Target, the BolA protein from Pentapetalae: MASRAVASRAIRIKTKLSSELKPVLIDVEDVSHQHAGHAAVKHSGSGGETHFNVKIVSDKFDGQSLVKRHRMVYGLLDDELGSGLHALSIVAKTPKEA

Starting antibody Fv, numbered sequentially along each chain: VH: EVQLVESGGGLIQPGGSLRLSCAASGLTVRFSFLSWVRQAPGKGLEWVSVIATDGSTSYADSVKGRFTISRDNSKNTLYLQMNSLRAEDTAVYYCARLQYGGVSWGQGTLVTVSS VL: DIQMTQSPSSLSASVGDRVTITCQASQDIRDDVNWYQQKPGKAPKLLIYDATNLETGVPSRFSGSGSGTDFTFTISSLQPEDIATYYCQQDRNLPWTFGQGTRLEIK

Here is the predicted structure of the unmutated complex.
């Protein structure tokens, strides 16, 4: 059996969103340590990659409503949401809006 | 389990002010896309205001300049400050999370604006 | 502002019937329509989002279709617990707007 390195959730999020949304700017920040007192953190230990800030600038958001942009980002991260991602703070803009 | 509990409704005279609160549990207000929606007695639903996860806000024209949505992340609570109230603001006010995979509504709090 | 016009305003049907409610937007909103159910004295409950997607935990007898300006909400086989008022709602442009509602009763 071969073992492989497991990329951090931040790296997996950035990779997935970059691949699908082709952003001109993407910033993914793990902020889980700022939320250590929340119930979700107690299950994952003291920094379990649960809370992220995401800033993403992409032409793919053109013509998309505010609610739809949030749904687009969350929809691309279903695997992460199923495996311990708890919350995202999302800034999703087009290049013209940035 | 997500719970949203509104409070602060009541009877007020025209021109008065009220602050509604929405205490949240099972979600983190800082990371939630939150709205106020109102429903006049016997009438349909009317969106009032939204605060996005980045803190940006928007308002219905009928309340713009009079109502302010805000949040206190340390108390995990959403607010609606309502000033210069008029009879047409009479409604049940709901707070709601309008987010992919997890839409939730509170039970509502009644605001009655009457002389 | 985008107006959402629902039809009919009220509807009476028997258990087991197929029920159809329509909603027309005053301009093209792509698939940015949601459908809500509201029972008396209760908060609205989301059933369908983005015109066709079933919200988690919602029975499969509920469905939605349409795009652009014309949208349809269907209950394939009416159950007693489906008695409610139903609203369409657009979330394409602020201000978000709801249809006037359709009151559904059992005859």
């Amino acid at each position: 059996m071969a073992s492989r390195a497991v990329a951090s959730r931040a790296i997996r999020i950035k990779t997935k969103l970059s691949s699908e949304l082709k952003p001109v700017l993407i910033d993914v920040e793990d902020v889980s340590h700022q939320h250590a007192g929340h119930a979700a953190v107690k299950h994952s230990g003291s920094g379990g990659e649960t809370h992220f800030n995401v800033k993403i600038v992409s032409d793919k958001f053109d013509g998309q409503s505010l609610v739809k942009r949030h749904r687009m980002v969350y929809g691309l991260l279903d695997d992460e949401l199923g495996s311990g991602l708890h919350a995202l703070s999302i800034v999703a803009k087009t290049p013209k809006e940035a | 389990e997500v719970q949203l509990v509104e409070s602060g409704g009541g009877l007020i005279q025209p021109g008065g002010s009220l602050r509604l609160s929405c205490a949240a549990s099972g979600l983190t207000v800082r990371f939630s896309f939150l709205s106020w929606v109102r429903q006049a007695p016997g009438k349909g639903l009317e969106w009032v205001s939204v605060i996005a996860t980045d803190g940006s806000t928007s308002y219905a024209d009928s309340v713009k300049g009079r109502f302010t949505i805000s949040r206190d992340n340390s108390k995990n609570t959403l607010y609606l400050q309502m000033n210069s109230l008029r009879a047409e603001d009479t409604a049940v006010y709901y707070c709601a999370r309008l987010q992919y995979g997890g839409v939730s509504w509170g039970q509502g709090t009644l605001v009655t604006v009457s002389s | 502002d985008i107006q959402m016009t629902q039809s009919p305003s009220s509807l009476s049907a028997s258990v087991g019937d197929r029920v159809t409610i329509t909603c027309q937007a005053s301009q093209d909103i792509r698939d940015d329509v949601n459908w809500y159910q509201q029972k008396p004295g209760k908060a609205p409950k989301l059933l369908i989002y983005d015109a066709t997607n079933l919200e988690t935990g919602v029975p499969s007898r509920f469905s939605g279709s349409g795009s652009g300006t014309d949208f349809t909400f269907t209950i394939s086989s009416l159950q007693p617990e489906d008695i409610a008022t139903y609203y369409c709602q657009q979330d394409r442009n602020l201000p978000w707007t709801f249809g006037q509602g359709t009151r559904l009763e059992i005859k």

All structures and effects of edits described here are computed predictions, not measurements.

## Mutant 1

Light Asp50Glu/Asp91Ser is predicted to destabilize the complex relative to the starting design, which remains the reference (the best design so far). Light Asp50 forms salt bridges with target Lys68 and Arg71, and light Asp91 also pairs with that arginine. The mutant cannot be placed reliably, but lengthening one acid and removing the other may disturb this charge pairing.

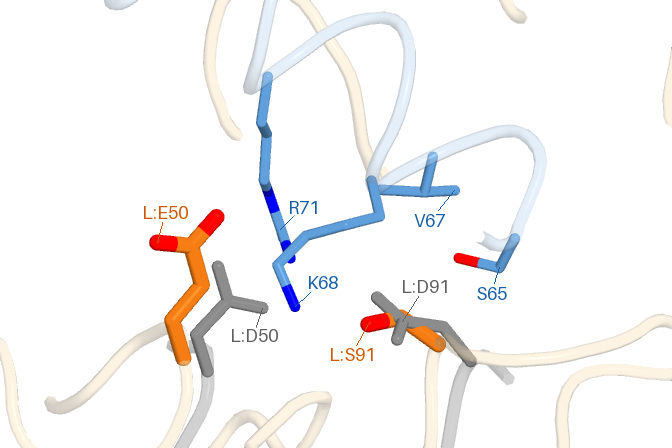
Light Asp50Glu/Asp91Ser is overlaid on the reference pose, with old side chains gray, new ones orange, and target Ser65, Val67, Lys68 and Arg71 blue. Only one of the repeated predictions is pictured each time, with dashes for its possible hydrogen bonds; the description keeps to bonds found in a majority of the models.

## Mutant 2

Heavy Phe33Tyr/Thr53Val with light Tyr49Arg is expected to reduce affinity and is dropped. Heavy Phe33 rests against target Leu66 and Val67, heavy Thr53 hydrogen-bonds to the target Ile90 backbone, and light Tyr49 lies against target Arg71. The new pose is uncertain. Possible costs include a hydroxyl on a nonpolar patch, a lost hydrogen bond and repulsion between arginines.

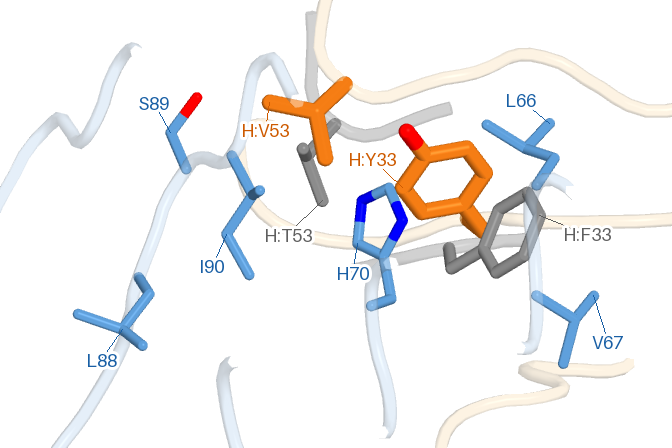
Heavy Phe33Tyr/Thr53Val is superimposed on the reference near target Leu66, Val67 and Ile90.

## Mutant 3

Combining heavy Phe31Ile/Tyr100Pro with light Tyr49Asp is expected to hurt, so the reference stands. Heavy Phe31 nestles among target Val31, His35, His51 and the Ala87–Ser89 strand, while both replaced tyrosines touch target Arg71. Losing these rings probably costs packing, though no dependable pose shows how.

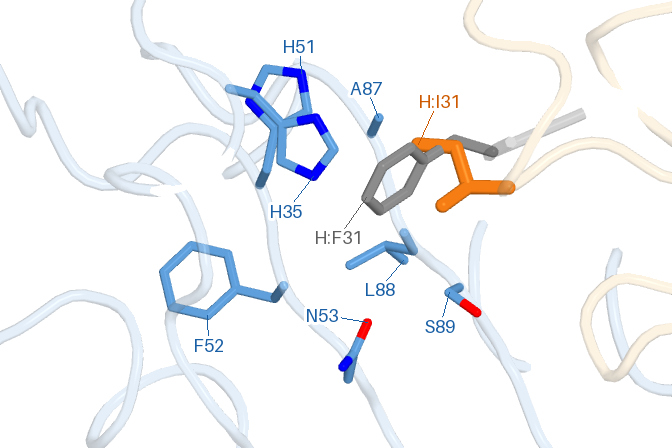
Heavy Phe31Ile is overlaid on the reference beside target His35, His51 and Leu88.

## Mutant 4

Light Arg30Glu is expected to leave affinity about unchanged and is not kept. The arginine hydrogen-bonds to the target Gly63 backbone, whereas the glutamate finds no lasting partner. That bond therefore seems to contribute little.

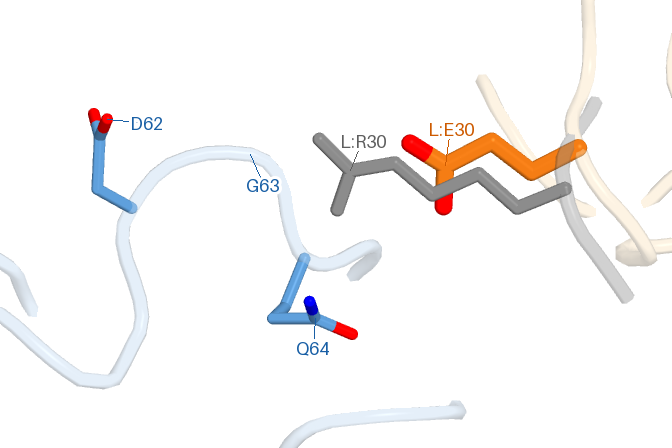
Light Arg30Glu is shown with target Asp62, Gly63 and Gln64.

## Mutant 5

Heavy Phe31Leu/Ala52Leu plus light Asp91Glu is predicted to destabilize the complex and is set aside. Heavy Ala52 has no stable target contact to lose. Leucine lacks the flat ring of heavy Phe31, and a longer acid at light 91 may fit poorly beside target Val67 and Arg71. With the pose unresolved, the cause stays open.

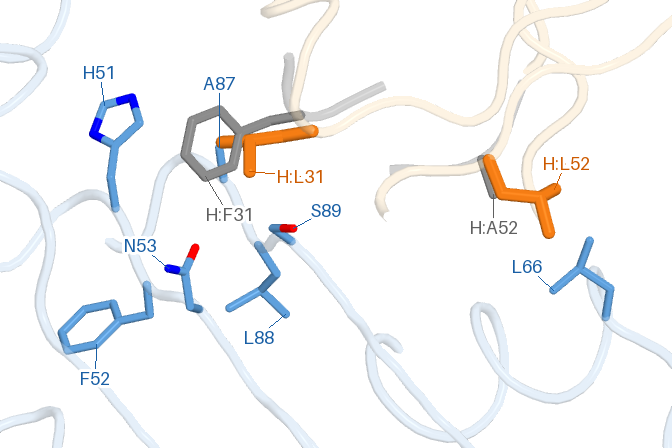
Heavy Phe31Leu/Ala52Leu is superimposed on the reference near target His51, Leu66 and Leu88.

## Mutant 6

Heavy Leu98Val is expected to enhance affinity and becomes the reference. The leucine in CDR-H3 makes no consistent target contact, but valine packs against target Val67, and heavy Tyr100 gains a hydrogen bond to target Asp78. The shorter, branched side chain may let the loop settle better against the target.

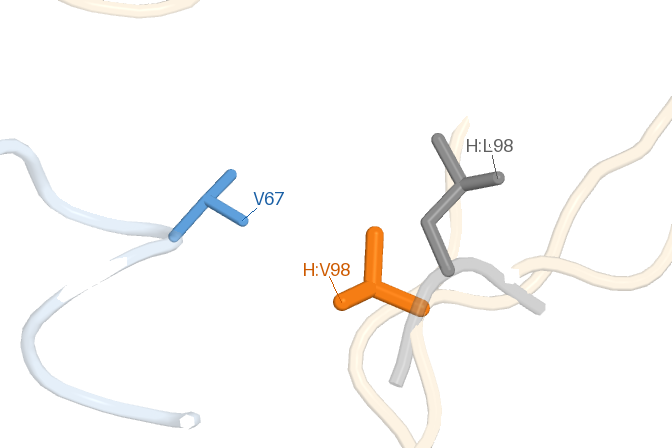
Heavy Leu98Val is shown beside target Val67.

## Mutant 7

Heavy Phe31Ala/Val103Ile with light Asp32Pro is expected to reduce affinity sharply and is discarded. Alanine removes the ring at heavy 31, and proline removes the acid that pairs light Asp32 with target Lys68. Heavy Val103 only grazes target Arg71, so the other edits seem likelier causes, although the mutant's contacts are uncertain.

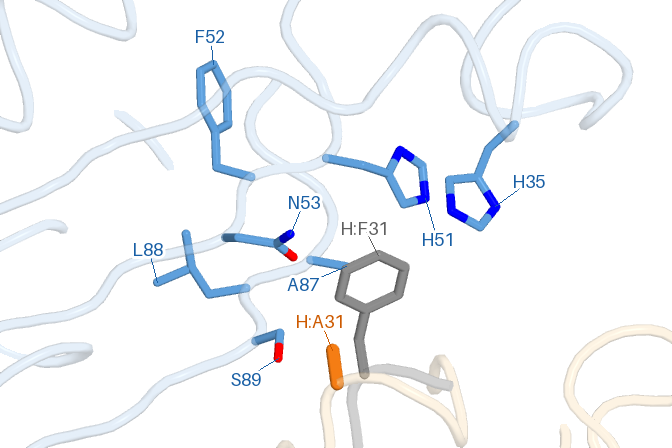
Heavy Phe31Ala is overlaid on the reference among target His35, His51 and Ser89.

## Mutant 8

Together, heavy Phe31Leu/Asp54Tyr and light Arg92Val are predicted to destabilize the complex greatly, and none is kept. Besides losing the heavy Phe31 ring, the mutant adds bulk where heavy Asp54 meets target Val91. Valine also cannot reproduce a side-chain hydrogen bond from light Arg92 to the target Gly63 backbone. No trustworthy pose separates these effects.

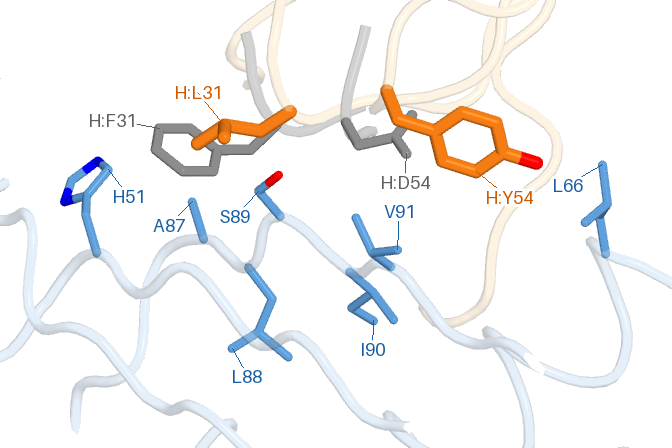
Heavy Phe31Leu/Asp54Tyr appears with target His51, Ser89 and Val91.

## Mutant 9

Heavy Phe31Pro with light Asp31Gln is expected to hurt, leaving the reference in place. Proline gives up aromatic packing and restricts the CDR-H1 backbone, while neutral glutamine cannot keep the salt bridge from light Asp31 to target Lys68. Either could matter, as the new arrangement is unclear.

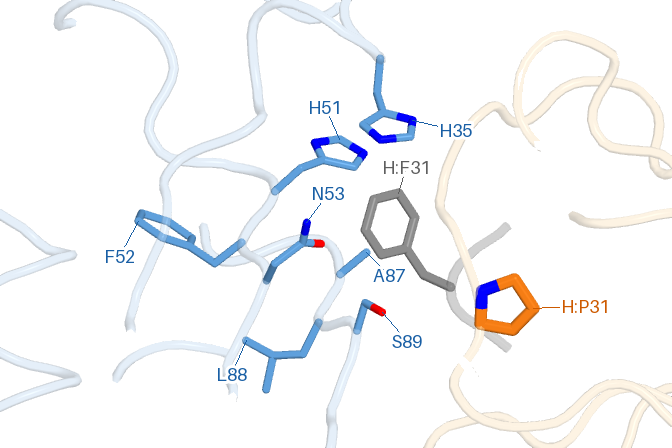
Heavy Phe31Pro is shown with target His35, His51 and Leu88.

## Mutant 10

Heavy Phe31Ile with light Asp32Glu/Arg92His is expected to reduce affinity substantially and is rejected. The light edits alter the reach of side chains that engage target Lys68 and Gly63. There is again no reliable pose. Every mutant lacking heavy Phe31 so far fares worse, which suggests that the ring matters, but each also carries other edits.

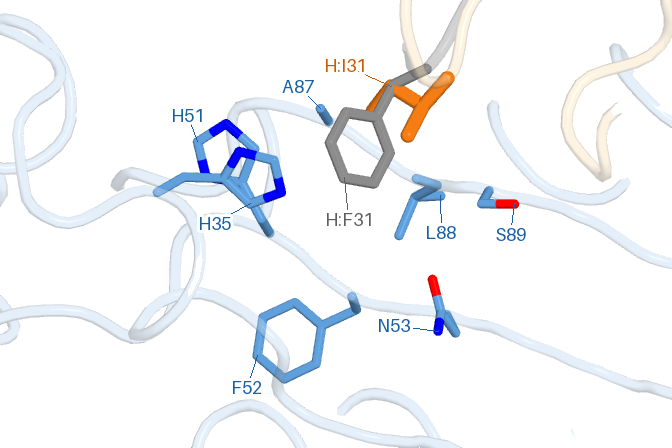
Heavy Phe31Ile is superimposed on the reference near target His35, His51 and Ala87.

## Mutant 11

On its own, heavy Ala52Leu is predicted to stabilize the complex and is carried forward. The longer CDR-H2 side chain just reaches target Leu66, a suitably nonpolar partner. That faint contact explains the gain only partly, since backbone hydrogen bonds from heavy Thr53 to target Ser89 and from light Asp91 to target Ser65 disappear. The result suggests that mutant 5 suffers from its other edits.

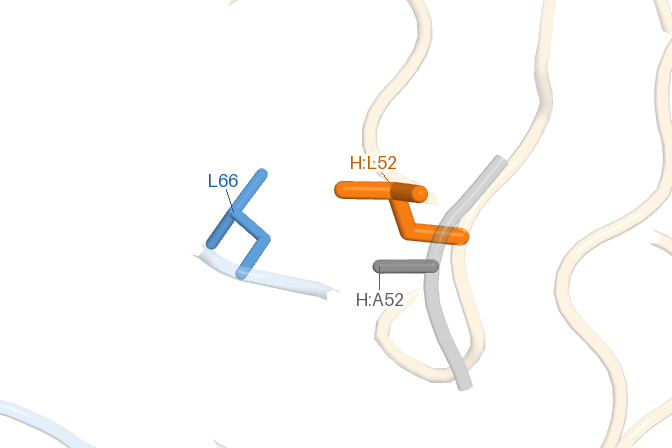
Heavy Ala52Leu is shown beside target Leu66.

## Mutant 12

Heavy Thr53Ser/Tyr100Gly is expected neither to help nor to hurt, and the reference stays. Serine retains threonine's contact with target Ser89. Glycine gives up ring packing against target Tyr74, but its backbone hydrogen-bonds to target His70. Heavy Gln99 shifts its packing from target His70 to Tyr74, and light Asp91 regains its salt bridge to target Arg71, perhaps offsetting the missing ring.

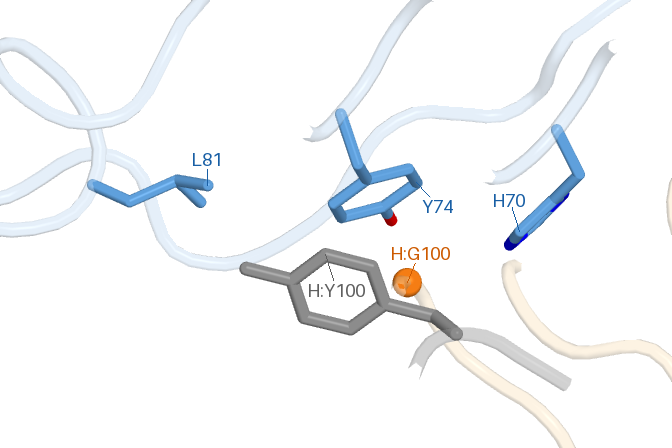
Heavy Tyr100Gly appears with target His70, Tyr74 and Leu81.

## Mutant 13

Heavy Thr28Ala/Arg30Tyr is expected to enhance affinity, giving a new reference. Heavy 28 only brushes the target before and after. Heavy Arg30 hydrogen-bonds to target Asn53 and Ser89; tyrosine keeps the bond to the asparagine and packs against both, so its ring may suit this strand surface. Heavy Leu52 and Val98 also gain packing against target Leu66 and Val67, respectively, while heavy Thr53 and Gln99 lose some. Neither edit can be credited alone.

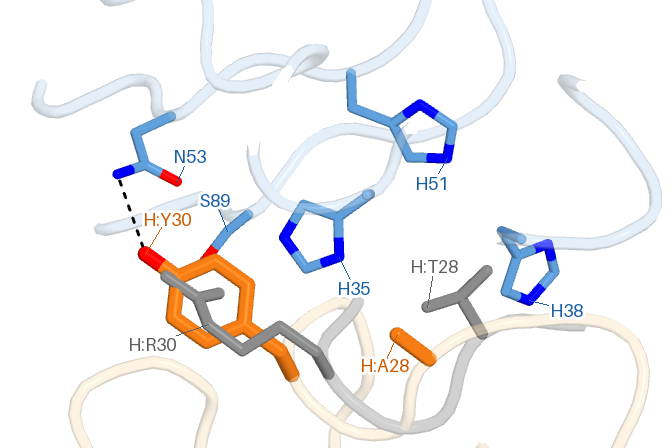
Heavy Thr28Ala/Arg30Tyr is shown with target His35, His38, Asn53 and Ser89.

## Mutant 14

Heavy Leu27Asn with light Asp31Thr/Asp91Thr is expected to help, and all three edits are kept. Heavy Leu27 merely skims target Ala87, whereas asparagine packs against target His35 and hydrogen-bonds to its backbone and to target His51. These polar contacts may outweigh the loss of light Asp31's salt bridge to target Lys68 and light Asp91's packing against target Val67. Light Asp50 takes over pairing with target Lys68 from light Asp32, which now hydrogen-bonds to target Ser65.

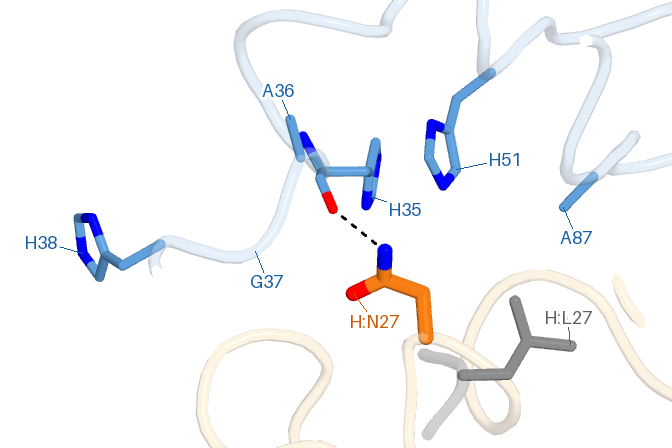
Heavy Leu27Asn appears among target His35, His38, His51 and Ala87.

## Mutant 15

Heavy Gly101Glu with light Tyr49Phe/Thr91Ile is predicted to stabilize the complex and is adopted. Light Thr91 hardly reaches target Ser65, while isoleucine packs against target Val67, a plausible hydrophobic gain. Heavy Glu101 has no persistent target contact, and light Phe49 touches target Arg71 less than the tyrosine does.

Elsewhere, heavy Asp54 gains contact with target Val91, and heavy Tyr100 with target His70 and Arg71. Heavy Asn27 loses its bond to target His51, and heavy Val98 its packing against target Val67. The benefit cannot be assigned to one edit.

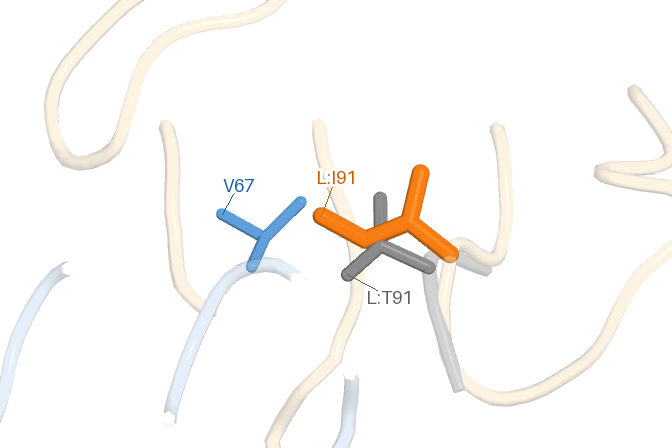
Light Thr91Ile is shown beside target Val67.

## The resulting design

Mutant 15 is the best overall and is predicted to form a far more stable complex than the starting design, with a confidently modelled interface. It carries heavy Leu27Asn/Thr28Ala/Arg30Tyr/Ala52Leu/Leu98Val/Gly101Glu and light Asp31Thr/Tyr49Phe/Asp91Ile.

Final sequence: VH: EVQLVESGGGLIQPGGSLRLSCAASGNAVYFSFLSWVRQAPGKGLEWVSVILTDGSTSYADSVKGRFTISRDNSKNTLYLQMNSLRAEDTAVYYCARVQYEGVSWGQGTLVTVSS VL: DIQMTQSPSSLSASVGDRVTITCQASQDIRTDVNWYQQKPGKAPKLLIFDATNLETGVPSRFSGSGSGTDFTFTISSLQPEDIATYYCQQIRNLPWTFGQGTRLEIK

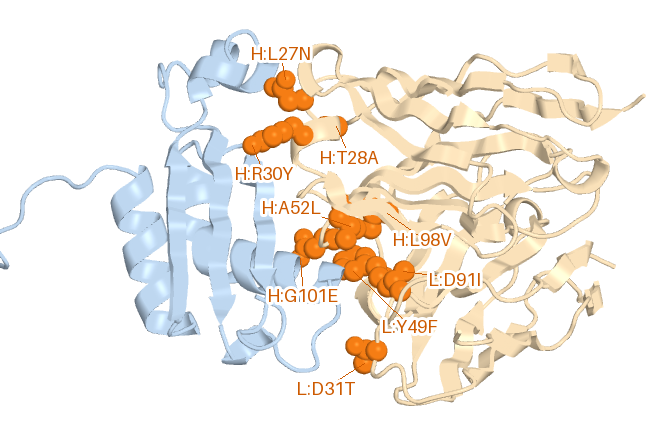
The final complex shows the target in pale blue and the binder in pale orange, with side chains that differ from the start as orange spheres.

## What the predictions favor

Against target His35, His51, Asn53 and the Ala87–Ser89 strand, the predictions favor aromatic rings at heavy 30 and 31, with a small polar residue at heavy 27. Nearby, heavy Thr53 supplies a hydrogen bond to the target backbone.

Around target Leu66 and Val67, they favor nonpolar side chains: heavy Phe33 and Leu52, and light Ile91 and Trp96. Leucine at heavy 52 and valine at heavy 98 have the cleanest support, since each is expected to help as a single edit.

Target Lys68 and Arg71 are matched by aspartates at light 32 and 50, whereas the acids at light 31 and 91 appear replaceable. Light Arg30 seems dispensable, and heavy Tyr100 can give way to glycine in at least one setting.

The changes to avoid are removing the heavy Phe31 ring and disturbing light Asp32 or Asp50, even with glutamate, though these warnings rest on combined edits with uncertain poses.